# Mutating a helical minibinder against a bacterial pleckstrin homology domain

A tryptophan on a leucine-rich helix is the landmark of this site on a bacterial pleckstrin homology domain-containing protein. More aromatic residues lie along that helix and in nearby loops. The binder was a 65-residue, three-helix miniprotein.

Target sequence: MSERFAIRFGFWKWLLALLGMGPGVSDVETGPRELRVRMGWGFRTTIPASSVSGIHRDRDMWWGIGVHGWAGRWLVNGSVRGIVRIEVDPPARAWVIGVPVRLRELFVSLDDPDGFVAALSSREQVG

Starting binder: GPSDEEVEKVVDVVISAAKAMGFSDKEVREIARQAEEFLRRNPDMARAVKTIVISRAVDYLRNNN

A model of the two together, with the target as the first chain:
């Protein structure tokens, strides 16, 4: 069974929508074997569930909007708020504007970041 | 300086594309404001924004009979 979590959009919503990276074409989907993240045509990844080594709420990310990254760390956000950090080991493959990159850490803005963390934590734990 | 003029030109393209894609006058003004602020903070993104916006406007017009 898969669950969908909306990427959080804020001030930049309309510009991102014009650019094809807005709410209607962006989301996070969790399934039993994988975690899928997309932001329009600007970003996509499929992370094997076994490669998700950590998942946590994180601080607001004021240094970028859209898709930003370096050294395997990628920020994929429509808002500076609601940030969840996803640790990936071994690294997964992601595509940034169609260009393959390594993904070791993913920061994503979510409308329901606490619900996302709780959902994935309950799958890992015996409640 | 030179980046100011480039930003203005790209914002004009953004405005034209948003209008062509059927955004309301109010939405176009907000899109323009956001584009200007974004490009002022990220001037190296001006060509990328222009290219993407033109591509999206062309695709929209081709799909509108």
């Amino acid at each position: 069974m898969s669950e969908r979590f909306a990427i959080r959009f804020g001030f930049w919503k309309w510009l991102l929508a014009l650019l094809g990276m807005g709410p209607g074409v962006s989301d996070v989907e969790t399934g039993p074997r994988e975690l899928r993240v997309r932001m329009g045509w600007g970003f996509r990844t499929t992370i094997p569930a076994s490669s998700v080594s950590g998942i946590h709420r994180d601080r607001d990310m004021w240094w970028g909007i859209g898709v930003h990254g370096w050294a395997g760390r990628w920020l994929v956000n429509g808002s500076v708020r609601g940030i969840v950090r996803i640790e990936v080991d071994p690294p997964a493959r992601a595509w940034v504007i169609g260009v393959p990159v390594r993904l070791r850490e993913l920061f994503v803005s979510l409308d329901d970041p606490d619900g996302f963390v709780a959902a994935l934590s309950s799958r890992e734990q015996v409640g | 300086g030179p980046s100011d003029e480039e930003v203005e030109k790209v914002v004009d393209v953004v405005i034209s594309a948003a209008k062509a894609m059927g955004f309301s006058d109010k939405e176009v003004r907000e899109i323009a404001r956001q584009a200007e602020e974004f490009l002022r903070r990220n001037p190296d993104m001006a060509r990328a924004v222009k290219t993407i916006v033109i591509s999206r406007a062309v695709d929209y017009l081709r799909n509108n009979n």

The landmark, target Trp14, initially lay against binder Phe23, Glu27, Glu30 and Ile31. Target Leu18 met binder Met21, Phe23, Val53 and Arg56, while target Phe11, Trp12 and Leu15 faced the binder's second helix. Each variant was made from the running best and compared with it. All structures and effects on binding were computational predictions, and none was measured.

## 1. I31T/N42Y

Binder Ile31, in helix 2, rested against target Trp14. Asn42, in the following loop, had no consistent contact with the target. The I31T/N42Y variant was predicted to bind more tightly than the starting design, and it became the running best.

Thr31 kept Trp14 and also met target Leu18, Tyr42 brushed the target loop from Trp62 to Ile65, and binder Arg33 picked up target Phe11. The smaller threonine may have let the helices settle together, or the tyrosine may have usefully extended the interface.

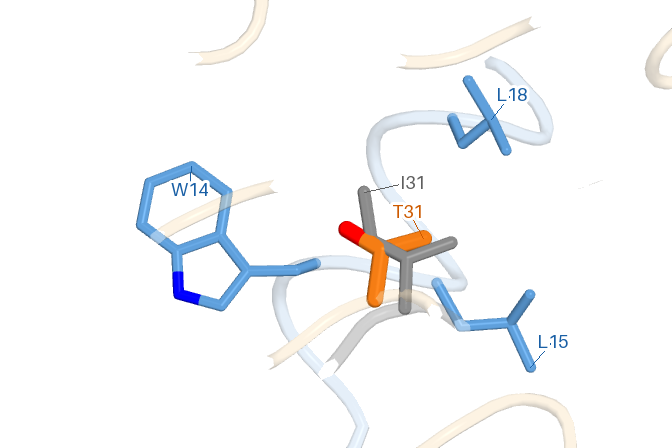
I31T beside target Trp14, Leu15 and Leu18, with the old side chain in gray, the new one in orange and target residues in blue. In every panel, a dashed line is a polar contact in that particular model; the text goes by what most predictions agree on, which may be fewer bonds.

## 2. F38Y/V53I

Binder Phe38, in helix 2, lay against target Trp12 and Leu15, and Val53, in helix 3, against target Leu18. Modelled binding deteriorated sharply after F38Y/V53I, and the pair was dropped.

The variant could not be placed reliably on the target. Both mutations added bulk at hydrophobic contacts, so a buried tyrosine hydroxyl or crowding by isoleucine could have been responsible.

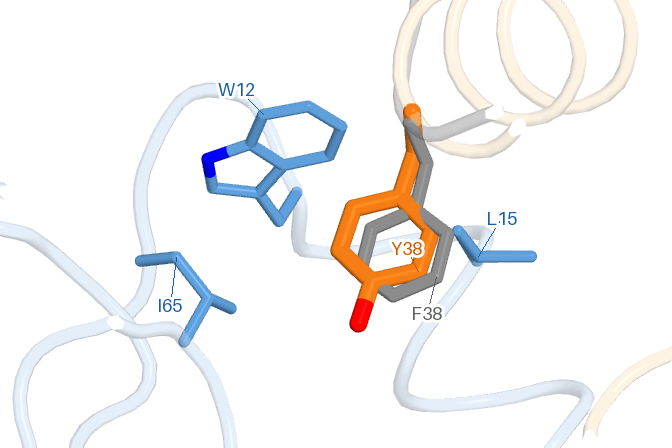
F38Y laid onto the earlier design's pose, with target Trp12, Leu15 and Ile65.

## 3. E30D/Y42L

Binder Glu30, in helix 2, flanked target Trp14, while Tyr42 lightly touched the target's Trp62–Ile65 loop. Applied to this binder, E30D/Y42L was predicted to be highly detrimental to binding and was not kept.

No dependable complex emerged. Aspartate is shorter than glutamate and less suited to a helix, and leucine lacks tyrosine's flat ring and hydroxyl. Either change might have weakened its part of the interface.

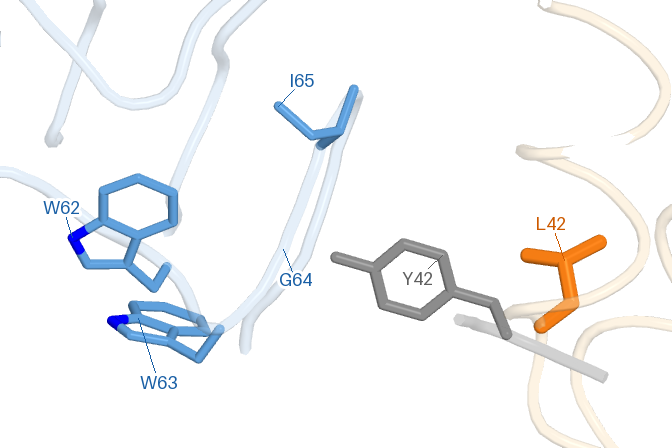
Y42L superposed on the earlier pose, near target Trp62, Trp63, Gly64 and Ile65.

## 4. S16A/M45N

Neither binder Ser16, in helix 1, nor Met45, early in helix 3, made lasting contact with the target. Computationally, the binder carrying S16A/M45N bound favorably compared with the running best, and both mutations were carried forward.

The new residues also stayed clear of the target. Binder Tyr42 settled more firmly against target Ile65, while binder Arg56 lost its hydrogen bond to the backbone of target Ala17. These shifts did not clearly explain the gain. An effect on the binder's own fold was possible, since alanine favors helices more than serine does.

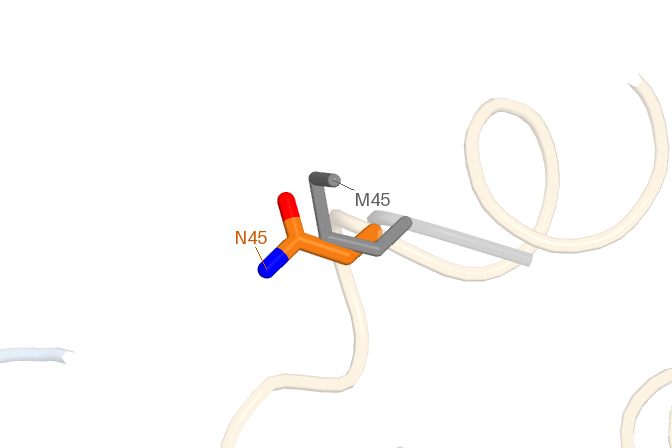
M45N, with no target residue close enough to be drawn.

## 5. Q34A

Binder Gln34, in helix 2, hydrogen-bonded to the backbone of target Phe11, Trp14 and Leu15, and leaned on Phe11, Trp12 and Trp14. The predicted affinity of the Q34A variant came out ahead, making it the running best.

Ala34 nestled against target Phe11, Trp12 and Leu15. Binder Phe23 gained contact with target Trp14 and Arg56 recovered its bond to target Ala17, although Thr31 lost target Leu18. This single mutation showed that the glutamine's hydrogen bonds were dispensable in the model. A methyl group probably fitted the hydrophobic patch more closely, without the cost of stripping water from an amide.

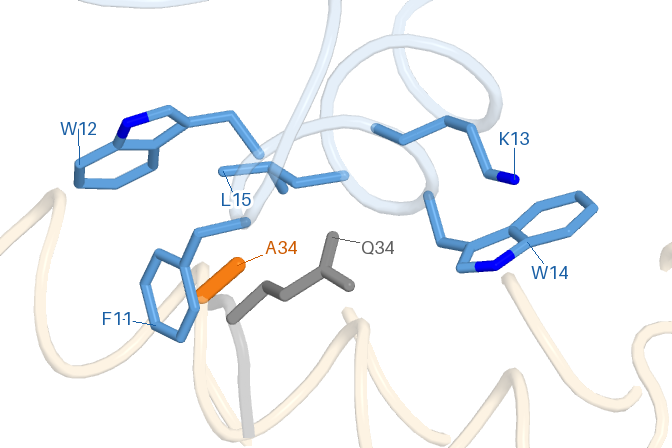
Q34A among target Phe11, Trp12, Lys13, Trp14 and Leu15.

## 6. E37V/A46I

Binder Glu37, in helix 2, lay across target Phe11 and Trp12, whereas Ala46, in helix 3, had no regular partner on the target. With E37V/A46I introduced, predicted binding held steady, and the running best was retained.

Val37 touched the same rings, Ile46 remained off the interface, and binder Thr31 regained target Leu18. Position 37 apparently did not need a charge, perhaps because glutamate's methylene groups already gave the rings enough nonpolar surface.

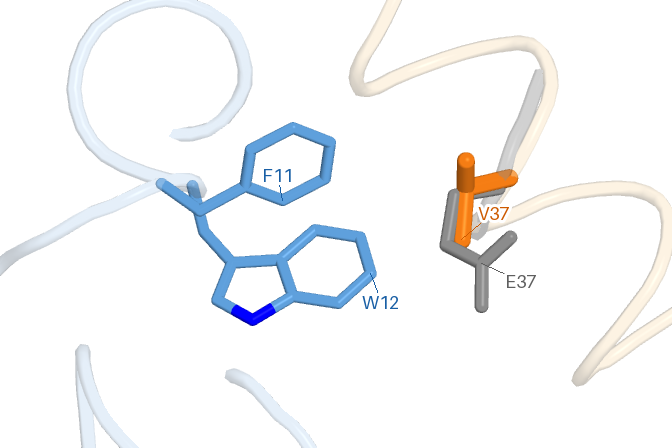
E37V next to target Phe11 and Trp12.

## 7. V14S/S24T

Binder Val14, in helix 1, sat against target Leu18. Ser24, in the loop after that helix, made no persistent target contact. The V14S/S24T variant was expected to bind far less tightly than the running best and was set aside.

Its position on the target was uncertain. Putting a hydroxyl in place of a hydrophobic partner for Leu18 was the likelier cause, but this pair alone could not exclude an effect of Thr24 on the loop.

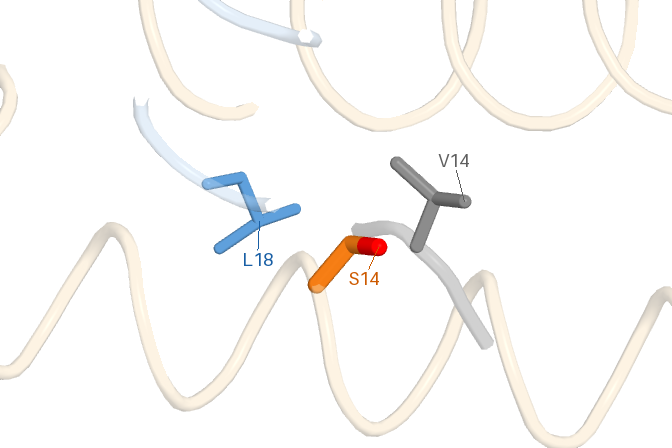
V14S beside target Leu18.

## 8. A17H/A18V

Both binder alanines faced target Leu18 from helix 1, Ala17 grazing it and Ala18 making fuller contact. Computed binding fell steeply after A17H/A18V, so both alanines stayed.

The prediction gave no trustworthy arrangement of the two proteins. The alanines probably left room for Leu18, room that a histidine ring or a branched valine could have taken away.

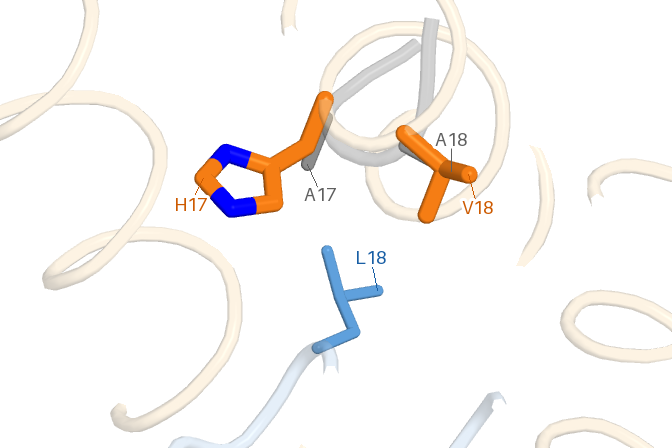
A17H and A18V laid onto the earlier pose, with target Leu18.

## 9. V14S

This variant changed only binder Val14, the helix 1 neighbor of target Leu18, and left Ser24 in place. V14S was predicted to be severely detrimental to binding and was rejected.

Again there was no reliable docking, so the serine was sufficient to produce a loss like that of variant 7. Valine probably supplied a hydrophobic wall beside Leu18, and it may also have supported the binder's core.

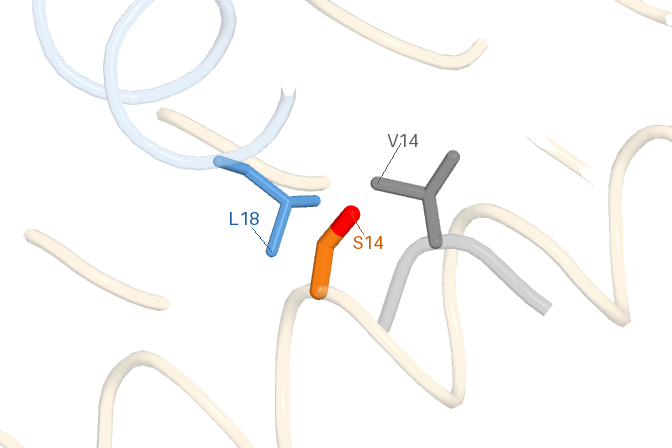
V14S alone, superposed on the earlier pose near target Leu18.

## 10. E37D/R56F

Binder Glu37 contacted target Phe11 and Trp12. Arg56, in helix 3, hydrogen-bonded to the backbone of target Ala17 and Leu18 and ran alongside Leu19 and Gly20. Computationally, the E37D/R56F binder compared very unfavorably with the running best and went no further.

No convincing binding mode was found. Arginine suits the end of a target helix, where backbone carbonyls lack partners, and phenylalanine cannot donate hydrogen bonds to them. Asp37 may also have contributed: unlike the valine tolerated there, it offered little nonpolar surface.

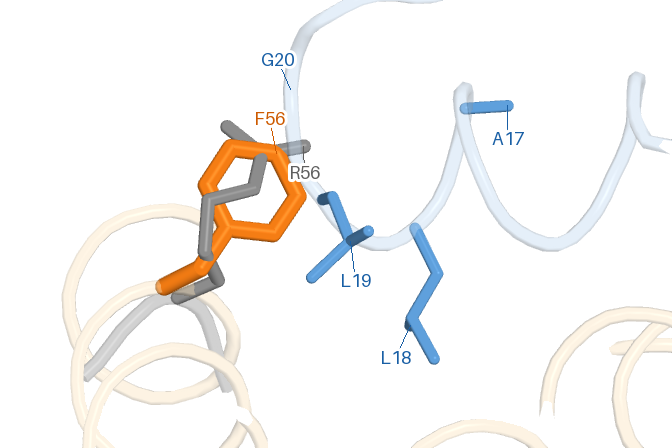
R56F laid onto the earlier pose, with target Ala17, Leu18, Leu19 and Gly20.

## 11. R41L/V53A

Binder Arg41, at the end of helix 2, touched target Trp12 and Trp62, and Val53 touched target Leu18. Set against the running best, the modelled affinity of R41L/V53A came out ahead, and both mutations were adopted.

Leu41 kept only Trp12, and Ala53 lightly met target Leu18 and Leu19. Target Leu18 traded its contact with binder Ala18 for a closer one with binder Ala17. Leucine may have been a better partner for the Trp12 ring, or alanine may have relieved crowding around Leu18. The latter would fit the loss seen with the larger Ile53 in variant 2, though neither variant isolated position 53.

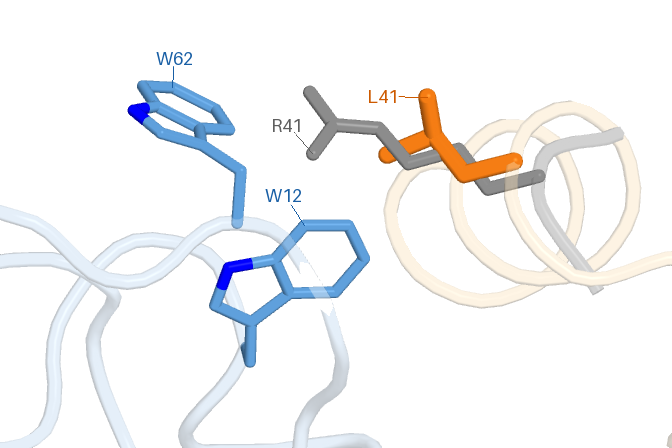
R41L near target Trp12 and Trp62.

## 12. V49F

Binder Val49, in helix 3, just reached target Leu19. Introducing V49F gave much looser predicted binding, and the valine was kept.

Phe49 made contact with both target Leu15 and Leu19, so the added hydrophobic contact did not translate into a better design. The ring may have been too large for the space, straining the fit between the proteins.

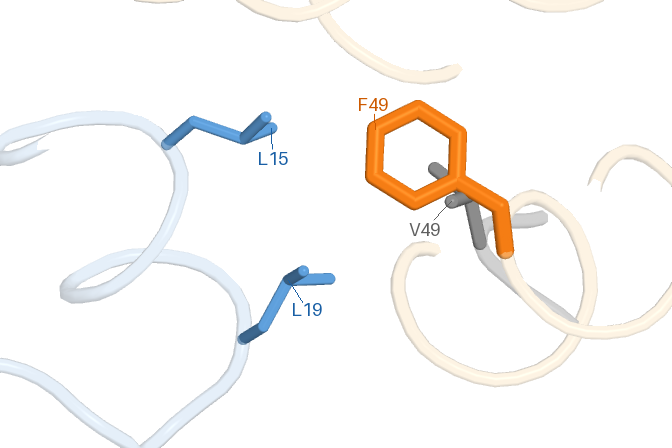
V49F beside target Leu15 and Leu19.

## 13. E27W/R33Y

In binder helix 2, Glu27 lay against target Trp14 and Arg33 skimmed target Phe11. The E27W/R33Y variant was expected to bind much less tightly than the running best and was discarded.

Trp27 still met Trp14 and Tyr33 sat more fully against Phe11, while binder Arg56 lost its nonpolar contact with target Leu18. The contacts did little to explain so large a drop. The bulky rings may have shifted the binder, or removing the charges may have disturbed its helix.

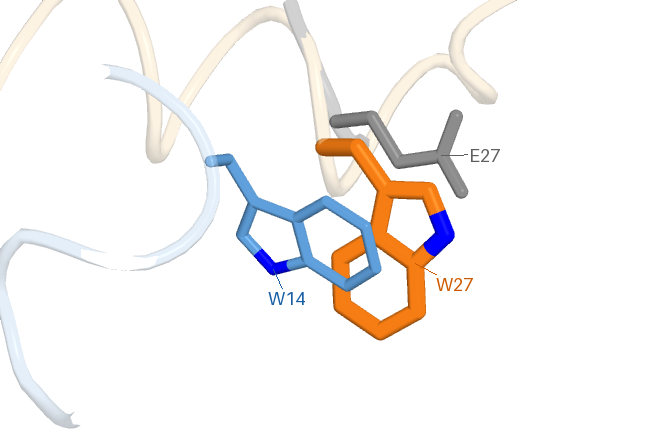
E27W next to target Trp14.

## 14. M21I/R56F

Binder Met21, at the end of helix 1, made glancing contact with target Leu18. Arg56 bonded to the backbone of target Ala17 and Leu18 and lay along Leu18, Leu19 and Gly20. Predicted binding deteriorated greatly after M21I/R56F, leaving the running best unchanged.

The complex could not be modelled with confidence. This repeat of the result in variant 10 pointed toward the lost arginine hydrogen bonds, although R56F was never tested alone and the branched Ile21 may have done harm too.

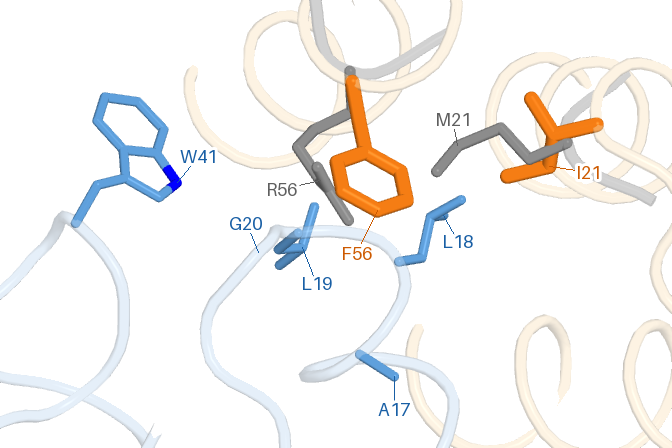
R56F and M21I laid onto the earlier pose, with target Ala17, Leu18, Leu19, Gly20 and Trp41.

## 15. A34L/Y42L

Binder Ala34 fitted against target Phe11, Trp12 and Leu15. Tyr42 by now hydrogen-bonded to the backbone of target Trp62 and lay along Trp63, Gly64 and Ile65. A34L/Y42L was predicted to be strongly detrimental to binding and was not carried forward.

No well-defined complex resulted. Leu34 may have crowded a spot that suited alanine and had accepted a flexible, hydrogen-bonding glutamine. Leu42 could not make tyrosine's side-chain hydrogen bond and had also appeared in the poorly rated variant 3, so either mutation could have been the cause.

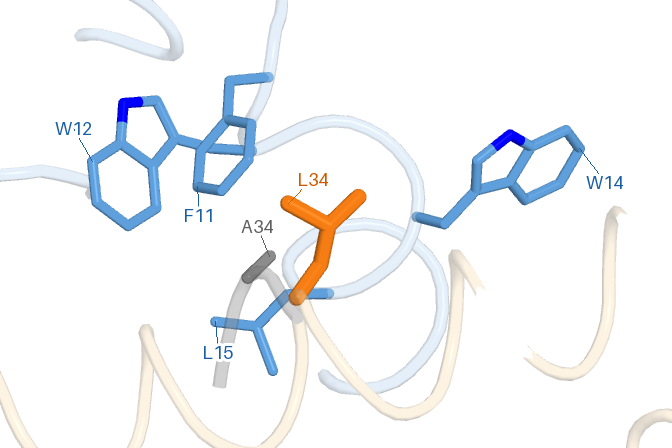
A34L superposed on the earlier pose, among target Phe11, Trp12, Trp14 and Leu15.

## 16. V7I

Binder Val7, early in helix 1, had no sustained contact with the target. Computationally, the V7I binder bound comparably to the running best, which stayed in place.

Ile7 likewise remained away from the target, as was reasonable for a conservative change outside the interface.

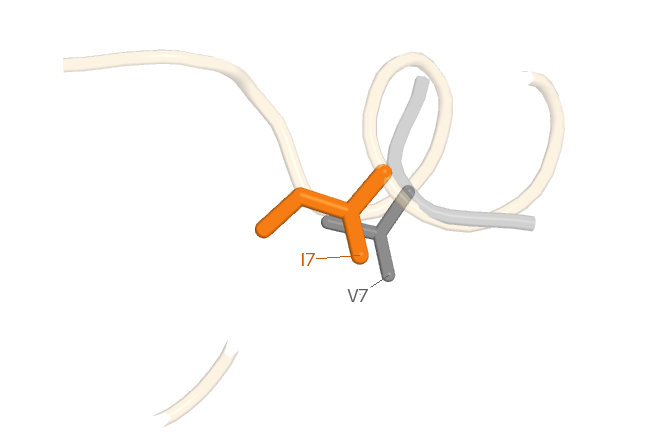
V7I, with no target residue near enough to be shown.

## The final design

The best design overall was variant 11, which carried S16A/I31T/Q34A/R41L/N42Y/M45N/V53A. It was predicted to bind far better than the starting design, with a confidently modelled interface.

Final binder: GPSDEEVEKVVDVVIAAAKAMGFSDKEVRETARAAEEFLRLYPDNARAVKTIAISRAVDYLRNNN

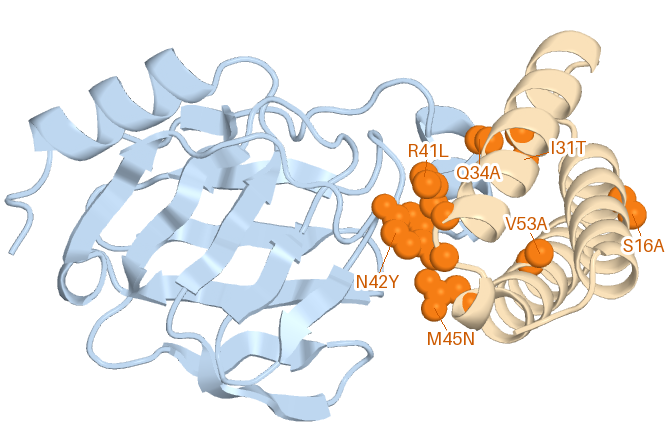
The final complex, with the target in pale blue, the binder in pale orange and side chains that differ from the start as orange spheres.

## What the predictions favored for this target

The predictions favored a close, largely hydrophobic fit around the target's helix. Target Leu18 was enclosed by binder Val14, Ala17, Phe23, Thr31 and Arg56. Position 14 needed its nonpolar side chain, and the better designs had small residues at 17, 18 and 53. Target Trp14 was held by binder Phe23, Glu27, Thr31 and Glu30, the last of which also hydrogen-bonded to it.

Along target Phe11, Trp12 and Leu15, the best arrangement was alanine at binder position 34, phenylalanine at 38 and leucine at 41, with glutamate or valine tolerated at 37. Binder Ile52 covered target Leu19 and Trp41. At the edges, the favored design bonded to the target backbone, with Arg56 reaching Ala17 and Leu18 and Tyr42 reaching Trp62.

The predictions argued against serine at binder position 14 and phenylalanine at 49, each tested alone. Evidence from paired mutations also discouraged replacing Arg56 or Tyr42 with purely hydrophobic residues, enlarging the side chains around target Leu18 or at position 34, and adding aromatic rings at 27 and 33.